Side-chain swaps in a nanobody against a dehydrogenase

A phenylalanine sits on a helix of the target, its large nonpolar ring a contrast to the aspartates and glutamates that follow. The target is a dehydrogenase, possibly just one domain of it, and the binder is a nanobody of 124 residues. All structures and outcomes here were computed, and none was checked by experiment.

Target sequence: MSTDPRVALSVLISCLEEHLSAVAANRGARDASVSAAFLAVADSYEEYEDALYESYAEFLPLTVADEDDDDDPYDPDGLNDGGGN

Starting nanobody: QVQLQESGGGLVQAGGSLRLSCAASGRTDRLRKMGWFRQAPGKEREFVAAVRLKGGTTYYADSVKGRFTISRDNAKNTVFLQMNSLKPEDTAVYYCAGRVLTFDSEYQGYREYWGKGTQVTVSS

This is the structural model for those sequences.
């Protein structure tokens, strides 16, 4: 059973605020604190996706870059069921 | 960076079962989600099932709920699709897909990698 969606959302919001703070403090080169905050956003976003699906069967939009050798010309939301076509 | 290899496709009669496998190799340390799509002739590729590798949450298209089960082998970056009660409508090429989190100096975000597909044919 995944985390309660409200709790997962709260964590995601905190991670986004930390990421913004790290970016604002950075002097133009990507550094370790920005990279760590980016990963925390990804982790918390994925927890929120799971919680939302488990509780409500609801999906979030996601844009995903295709790889060069992929022969499918259109799949903007890959493994997220909500992006289908 | 990531290679996906499907296996287990074939010909089966309606009502039968097949088990598909997909093994991921290469840079799998940032692999976040794996799953299956399918494409029948003349149709768009459609989502079938997925599993988030951290936490294990599973997702299913409505058309396969109760008949298909996605699972993973924790030791091997391998996912399986157990397909039961197969129908002629399930006939398609089944593609494994993997979602990888990428962050380097040129790109930050998710990328999807795809296998070459395996044919599943369900005869009447």
């Amino acid at each position: 059973m995944s985390t309660d969606p409200r709790v997962a959302l709260s964590v995601l919001i905190s991670c986004l605020e930390e990421h913004l703070s790290a970016v604002a403090a950075n002097r133009g080169a990507r550094d370790a604190s920005v990279s760590a905050a980016f990963l925390a956003v990804a982790d918390s976003y994925e927890e929120y996706e799971d919680a939302l699906y488990e509780s409500y069967a609801e999906f979030l939009p996601l844009t995903v870059a295709d790889e060069d050798d992929d022969d499918d010309p259109y799949d903007p939301d890959g493994l997220n069921d909500g992006g289908g076509n | 960076q990531v290679q996906l290899q499907e296996s287990g496709g074939g010909l089966v009669q309606a009502g039968g079962s097949l088990r598909l496998s997909c093994a991921a190799s290469g840079r799998t340390d940032r692999l976040r989600k794996m799953g299956w799509f399918r494409q029948a002739p003349g149709k768009e590729r459609e989502f079938v099932a997925a599993v988030r590798l951290k936490g294990g949450t599973t997702y299913y298209a409505d058309s396969v709920k109760g008949r298909f089960t996605i699972s993973r082998d924790n030791a091997k970056n391998t996912v399986f699709l157990q397909m039961n009660s197969l129908k002629p409508e399930d006939t398609a090429v089944y593609y494994c897909a993997g979602r990888v989190l990428t962050f380097d100096s040129e790109y930050q975000g998710y990328r999807e990698y795809w296998g070459k597909g395996t044919q599943v044919t369900v005869s009447s």

Residues are numbered sequentially along each chain, not by an antibody scheme. Every swap was in the binder, and each candidate was made from, and compared with, the best design so far.

1. The swaps were R to Y at position 32 in CDR1 and Y to L at position 59 in CDR2. R32 had formed salt bridges with target D43 and E46, while Y59 had hydrogen-bonded to target D50 and rested against Y53 and F59. The result was a predicted loss, with no reliable pose. Tyrosine lacks arginine's charge and leucine lacks tyrosine's hydroxyl, so either could have been responsible.

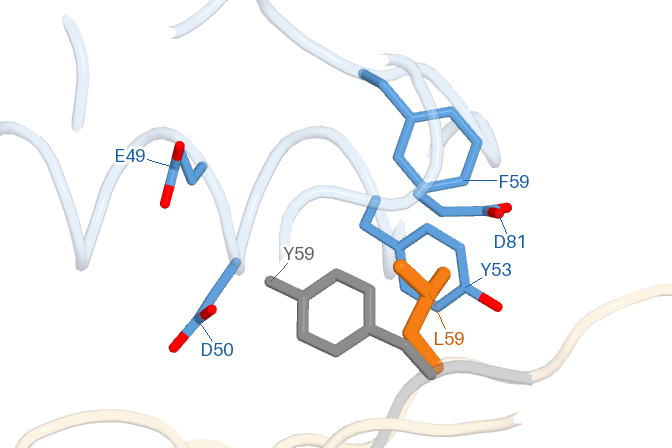
Y to L at position 59, laid onto the earlier pose near target D50, Y53 and F59, with the old side chain gray, the new one orange and target residues blue. Each close-up shows one of several predicted models, with close polar atoms joined by dashes; the discussion ignores those that don't recur across predictions.

2. This candidate combined K to R at position 54 in CDR2 with Y to L at position 110 in CDR3. K54 had only grazed target D43 and D50, whereas Y110 had lain against target E46 and hydrogen-bonded to it. The pair was predicted to weaken binding, and no convincing pose emerged. Because position 54 kept its charge, the missing tyrosine seemed the likelier cause.

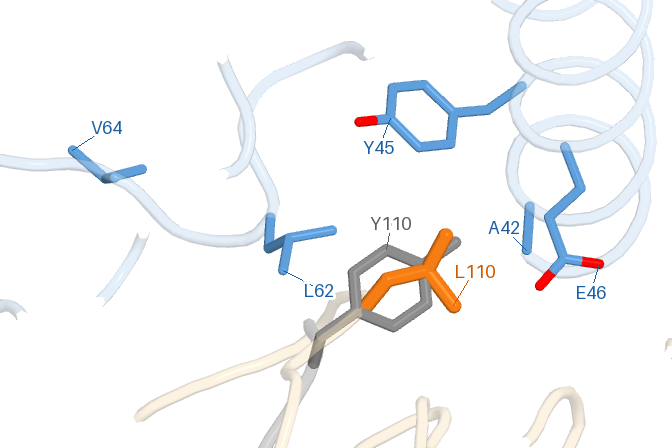
Y to L at position 110, near target A42, Y45 and E46.

3. K to Y at position 33 in CDR1 accompanied Y to N at position 110. K33 had hydrogen-bonded to target N80 and the backbone of L79, and Y110 to target E46. The predicted effect was negative, and the binder could not be placed with confidence. Asparagine may have been too short to stand in for tyrosine, though removing a lysine opposite an acidic target could also have mattered.

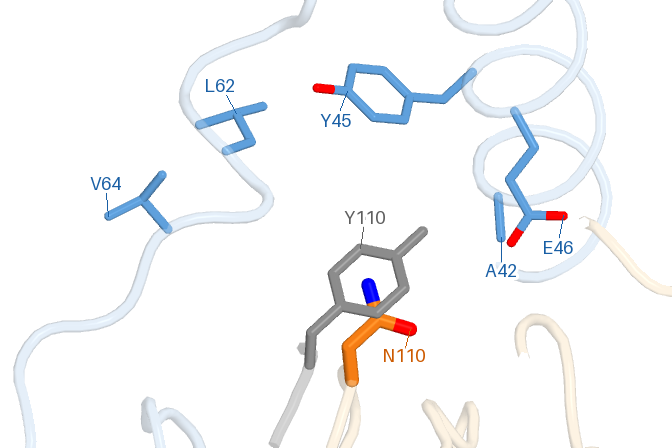
Y to N at position 110, near target Y45, E46 and L62.

4. Both swaps fell in CDR3: F to S at position 103 and Y to E at position 110. F103 had covered target F38 and L39, and Y110 had engaged target E46. A predicted loss followed, without a dependable pose. Serine offers little nonpolar surface, and glutamate would be expected to repel E46, so both were plausible causes.

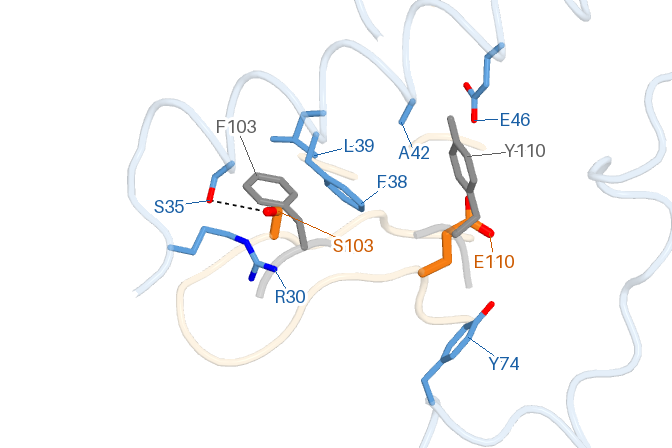
F to S at position 103 and Y to E at position 110, with target F38, L39 and E46.

5. R to Q at position 32 was paired with Y to M at position 59. The arginine had bridged to target D43 and E46, and the tyrosine had touched target D50, Y53 and F59. Binding was predicted to weaken, and the pose was uncertain. Glutamine is polar but uncharged, and methionine has neither ring nor hydroxyl, so either swap may have removed something needed.

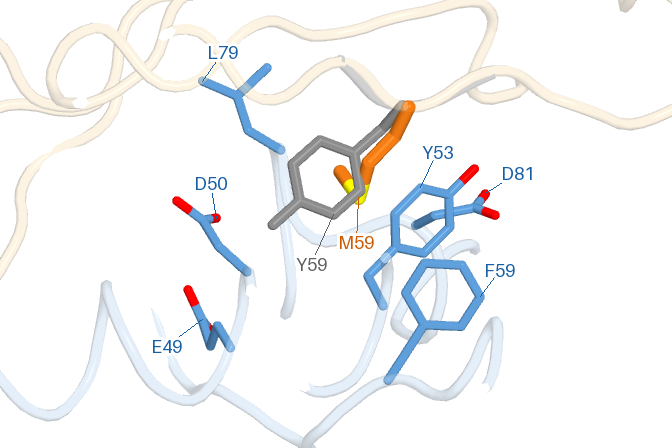
Y to M at position 59, laid onto the earlier pose near target D50, Y53 and F59.

6. In CDR3, E to N at position 106 came with Q to H at position 108. E106 had made no stable contact, while Q108 had hydrogen-bonded to target R30 and leaned on F38. This was a predicted gain, and the candidate became the best design so far. H108 lay against target F38, and N106 remained free. The pose moved, bringing binder Y110 onto target Y45 and taking binder F37 and A97 off target G78 and L79. A ring beside F38, or less negative charge facing an acidic target, may have helped.

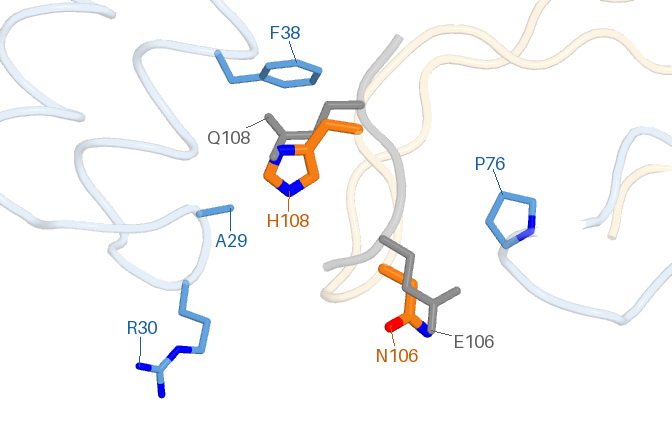
Q to H at position 108 and E to N at position 106, near target R30 and F38.

7. The sole swap was E to M at position 112 in CDR3, where the glutamate by now had no lasting contact. It was predicted to strengthen binding and was carried forward. The pose shifted, but M112 found no steady partner either, so direct contacts did not explain the result. Removing a negative charge near target D66 and E67 may have eased repulsion.

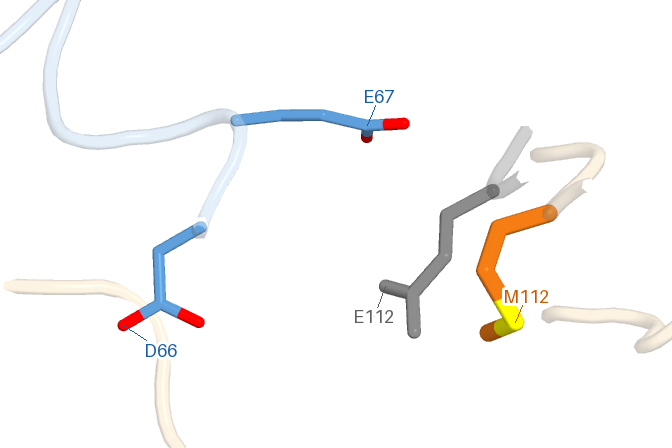
E to M at position 112, near target D66 and E67.

8. F to Y at position 103 added a hydroxyl to a ring that had rested on target F38. Predicted binding was essentially unchanged, and the swap was not kept. Y103 touched target S35 as well as F38. In an altered pose, binder R99 and Y110 reached target L62, and binder Y107 reached target A65. Either aromatic ring apparently served, and the extra contacts brought no clear benefit.

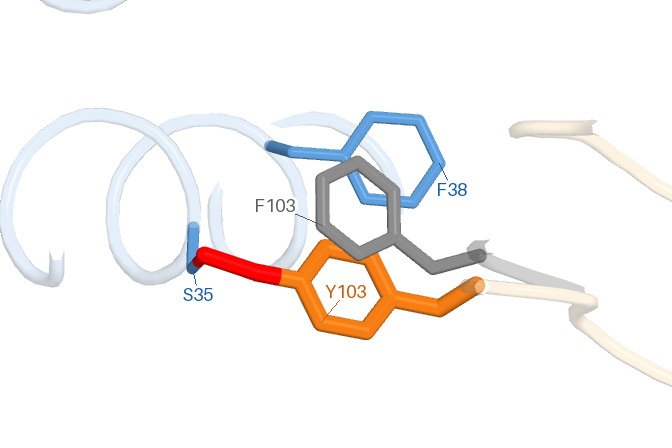
F to Y at position 103 beside target S35 and F38, with the old binder laid onto the new pose.

9. R to Y at position 32 returned, now with D to S at position 104 in CDR3. R32 had still been paired with target D43 and E46, and D104 had lacked a regular partner. The predicted loss was large, and no trustworthy pose remained. Every replacement of R32 had coincided with such a loss of pose, which suggested that its charge mattered, although it was never swapped alone.

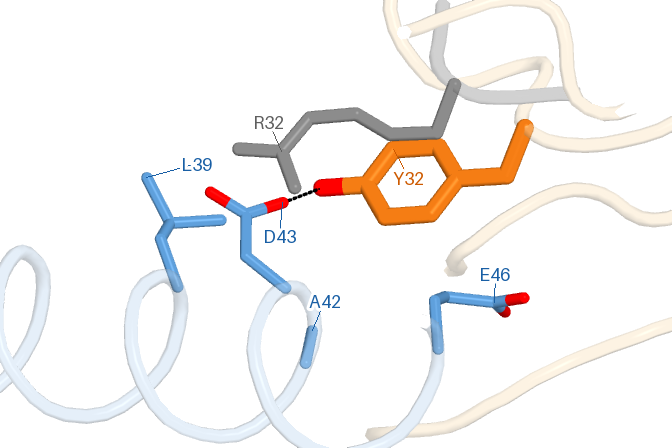
R to Y at position 32, near target D43 and E46.

10. This candidate carried G to S at position 55 in CDR2 and Y to Q at position 113 in CDR3. Neither original residue had touched the target consistently. The predicted effect was positive, and both swaps were retained. With some movement of the pose, S55 hydrogen-bonded to target D50, while Q113 stayed out of contact. A small hydroxyl suits an exposed carboxylate, making the serine the more likely contributor.

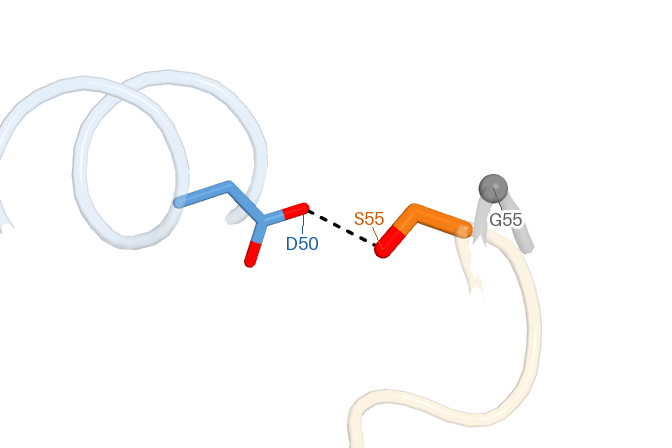
G to S at position 55, beside target D50.

11. Within CDR2, R to N at position 52 was joined by T to V at position 57. R52 had formed salt bridges with target E46, E47 and D50, and T57 had hydrogen-bonded to target D50 and E54. The candidate gave a predicted gain and became the best design so far. N52 hydrogen-bonded to target D50, and V57 lay against D50 and E54. The lost polar contacts made this hard to explain. Perhaps a compact amide fitted better than a long, flexible arginine.

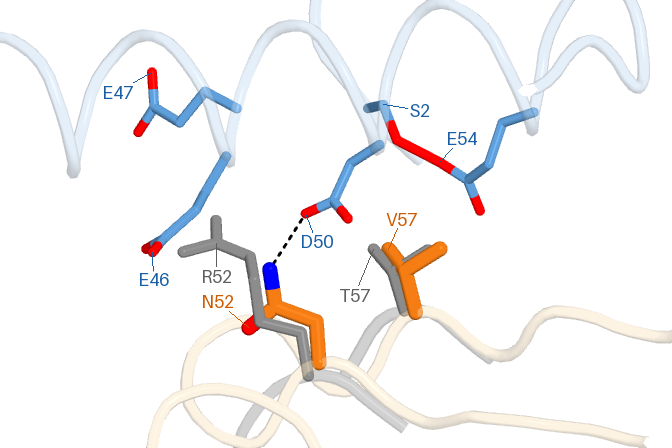
R to N at position 52 and T to V at position 57, with target E46, E47, D50 and E54.

12. The swaps were L to I at position 101 and Y to S at position 107, both in CDR3. L101 had sat against target F38 and A42, and Y107 had no persistent contact. The predicted effect was neutral, so neither was adopted. I101 kept target F38 but lost A42. As the pose adjusted, binder H108 met target V34 and hydrogen-bonded to S35, as did the backbone of binder F103. These changes may have offset one another.

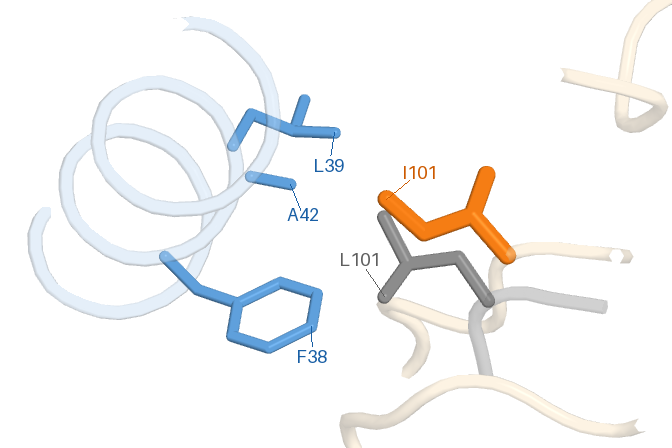
L to I at position 101, near target F38, L39 and A42.

13. V to I at position 57 was tried with Y to E at position 107. V57 had lain against target D50 and E54, while Y107 had no steady partner. There was no appreciable predicted change, and the best design so far stood. Despite a shift in pose, I57 touched the same residues and E107 stayed unengaged. Both positions appeared to have some latitude.

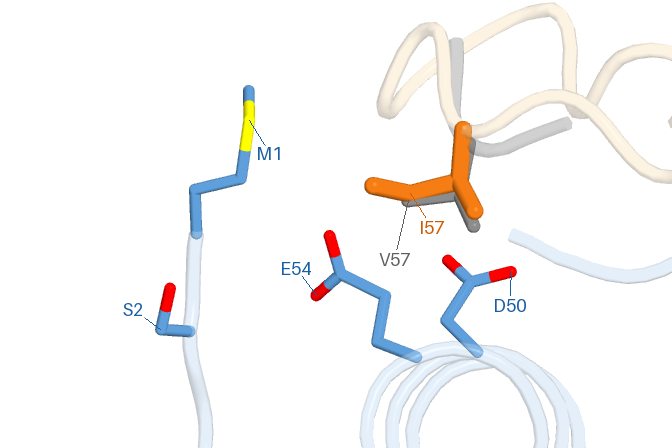
V to I at position 57, beside target D50 and E54.

14. T to K at position 58 in CDR2 accompanied Y to D at position 110. T58 had merely brushed target Y53, whereas Y110 had rested on target Y45 and E46 and hydrogen-bonded to the latter. Binding was predicted to weaken sharply. K58 stayed marginal and D110 lost the tyrosine's contacts, although binder H108 gained target V34 and S35. A short, negative side chain probably neither filled the space nor suited E46.

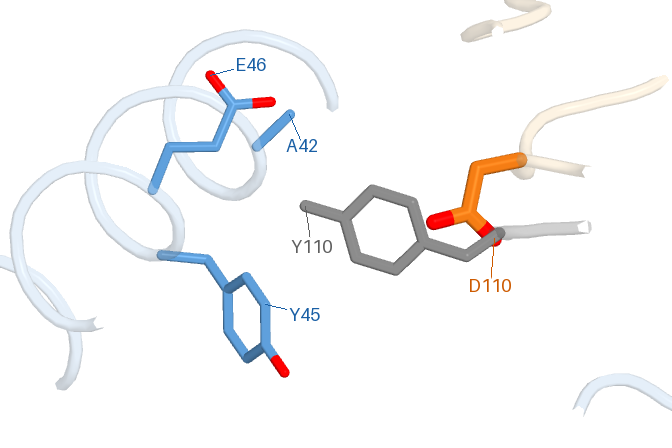
Y to D at position 110, near target A42, Y45 and E46.

15. N to V at position 52 was combined with S to T at position 105 in CDR3. N52 had hydrogen-bonded to target D50, and S105 had made glancing contact with target R30. A large predicted loss resulted. V52 scarcely reached target D50, and T105 had no stable contact. The pose moved, and binder S55 and Y59 lost hydrogen bonds to target D50 and the E49 backbone, despite new CDR3 contacts around target L62, V64 and A65. Unlike arginine or asparagine, valine has no side-chain donor, which may have unsettled the group around D50.

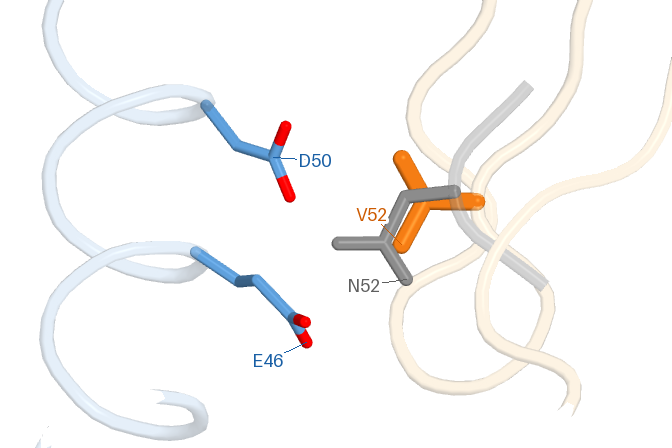
N to V at position 52, near target E46 and D50.

16. Neighbouring CDR3 residues were swapped, R to D at position 111 and M to Y at position 112. R111 had no regular contact, and M112 had come to rest on target V64. The pair was predicted to strengthen binding and was kept. D111 remained free, but Y112 spread across target T63, V64 and A65 and hydrogen-bonded to the T63 backbone. Binder F37 gained target A65, and the binder S105 backbone bonded to target R30, while binder Y110 stopped leaning on target E46. The tyrosine probably helped by offering this loop both a broad ring and a hydroxyl.

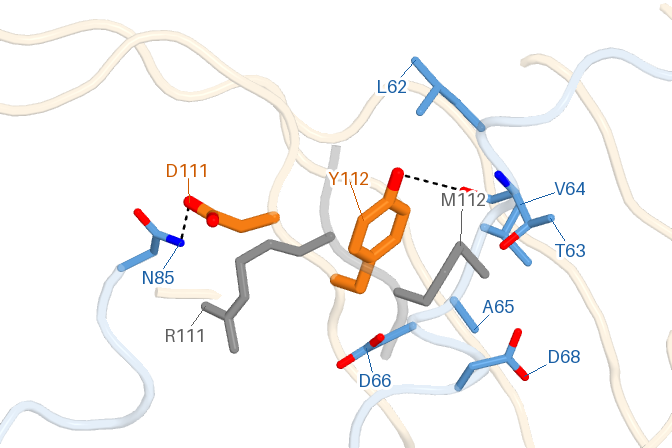
M to Y at position 112 and R to D at position 111, near target T63, V64, A65 and D66.

17. R to G at position 99 came with Y to L at position 107, both in CDR3. R99 had formed a salt bridge with target E49 and a hydrogen bond to the L62 backbone, while Y107 had only skimmed target R30. The predicted effect was strongly negative. Neither new residue held a contact, and in the shifted pose binder N106 lost target R30 and binder Y112 lost target V64. Since position 107 had tolerated other swaps, the missing arginine was the likelier cause.

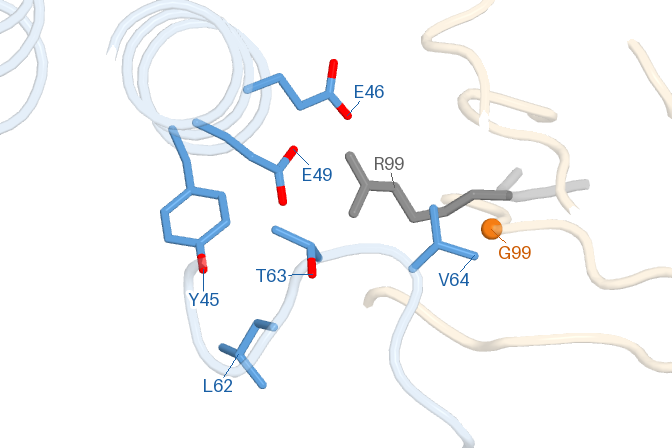
R to G at position 99, near target E46, E49 and L62.

18. This candidate had H to R at position 108 and Y to F at position 110. H108 had nestled among target R30, V34, S35 and F38, hydrogen-bonding to S35. Y110 had touched target Y45 and L62 and hydrogen-bonded to E46. The outcome was a predicted loss. R108 touched target A29 and F38 but brought its charge close to R30, and F110 lay on target A42, Y45 and E46 without the hydrogen bond. Repulsion, the absent hydroxyl or both may have outweighed new salt bridges from binder R45 and R99 to target E67 and E46, respectively.

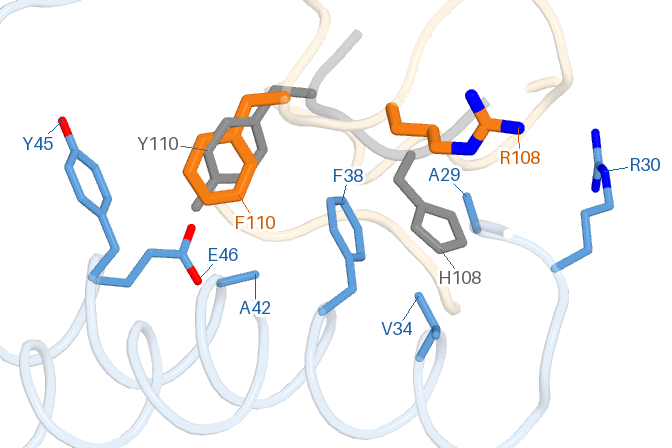
H to R at position 108 and Y to F at position 110, with target R30, F38, Y45 and E46.

The best design overall was candidate 16, a large predicted gain over the start, with a confidently modelled interface. Its new residues were N52, S55, V57, N106, H108, D111, Y112 and Q113.

Final nanobody: QVQLQESGGGLVQAGGSLRLSCAASGRTDRLRKMGWFRQAPGKEREFVAAVNLKSGVTYYADSVKGRFTISRDNAKNTVFLQMNSLKPEDTAVYYCAGRVLTFDSNYHGYDYQWGKGTQVTVSS

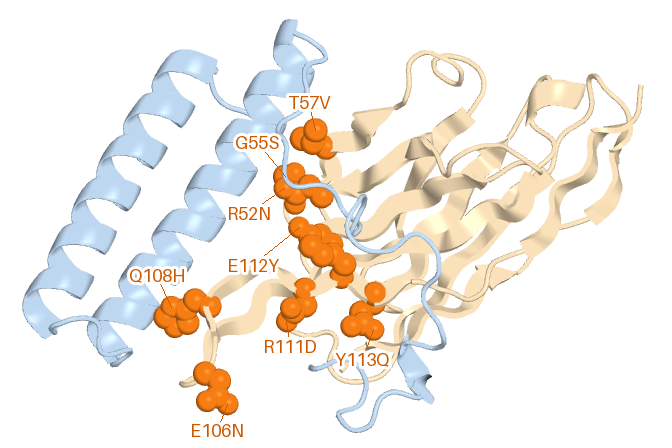
The final complex, with the target pale blue, the binder pale orange and the side chains that differ from the start as orange spheres.

Against this target, the predictions favored positive charge at particular acidic sites: binder R32 opposite target D43 and E46, and binder R99, accompanied by K33, opposite target E49. Around target D50 they favored neutral hydrogen-bond donors at binder positions 52, 55 and 59, with valine or isoleucine at 57. Target F38 was best served by leucine or isoleucine at binder position 101, an aromatic ring at 103 and histidine at 108. Tyrosine was preferred at binder position 110, against target Y45 and E46, and at 112, against target T63 to A65.

The predictions disfavored removing R32 or R99, replacing Y59 or Y110, putting valine at 52, and placing an acid at 112 or an arginine near target R30. Most swaps were made in pairs, so these preferences remain inferences about computed binding.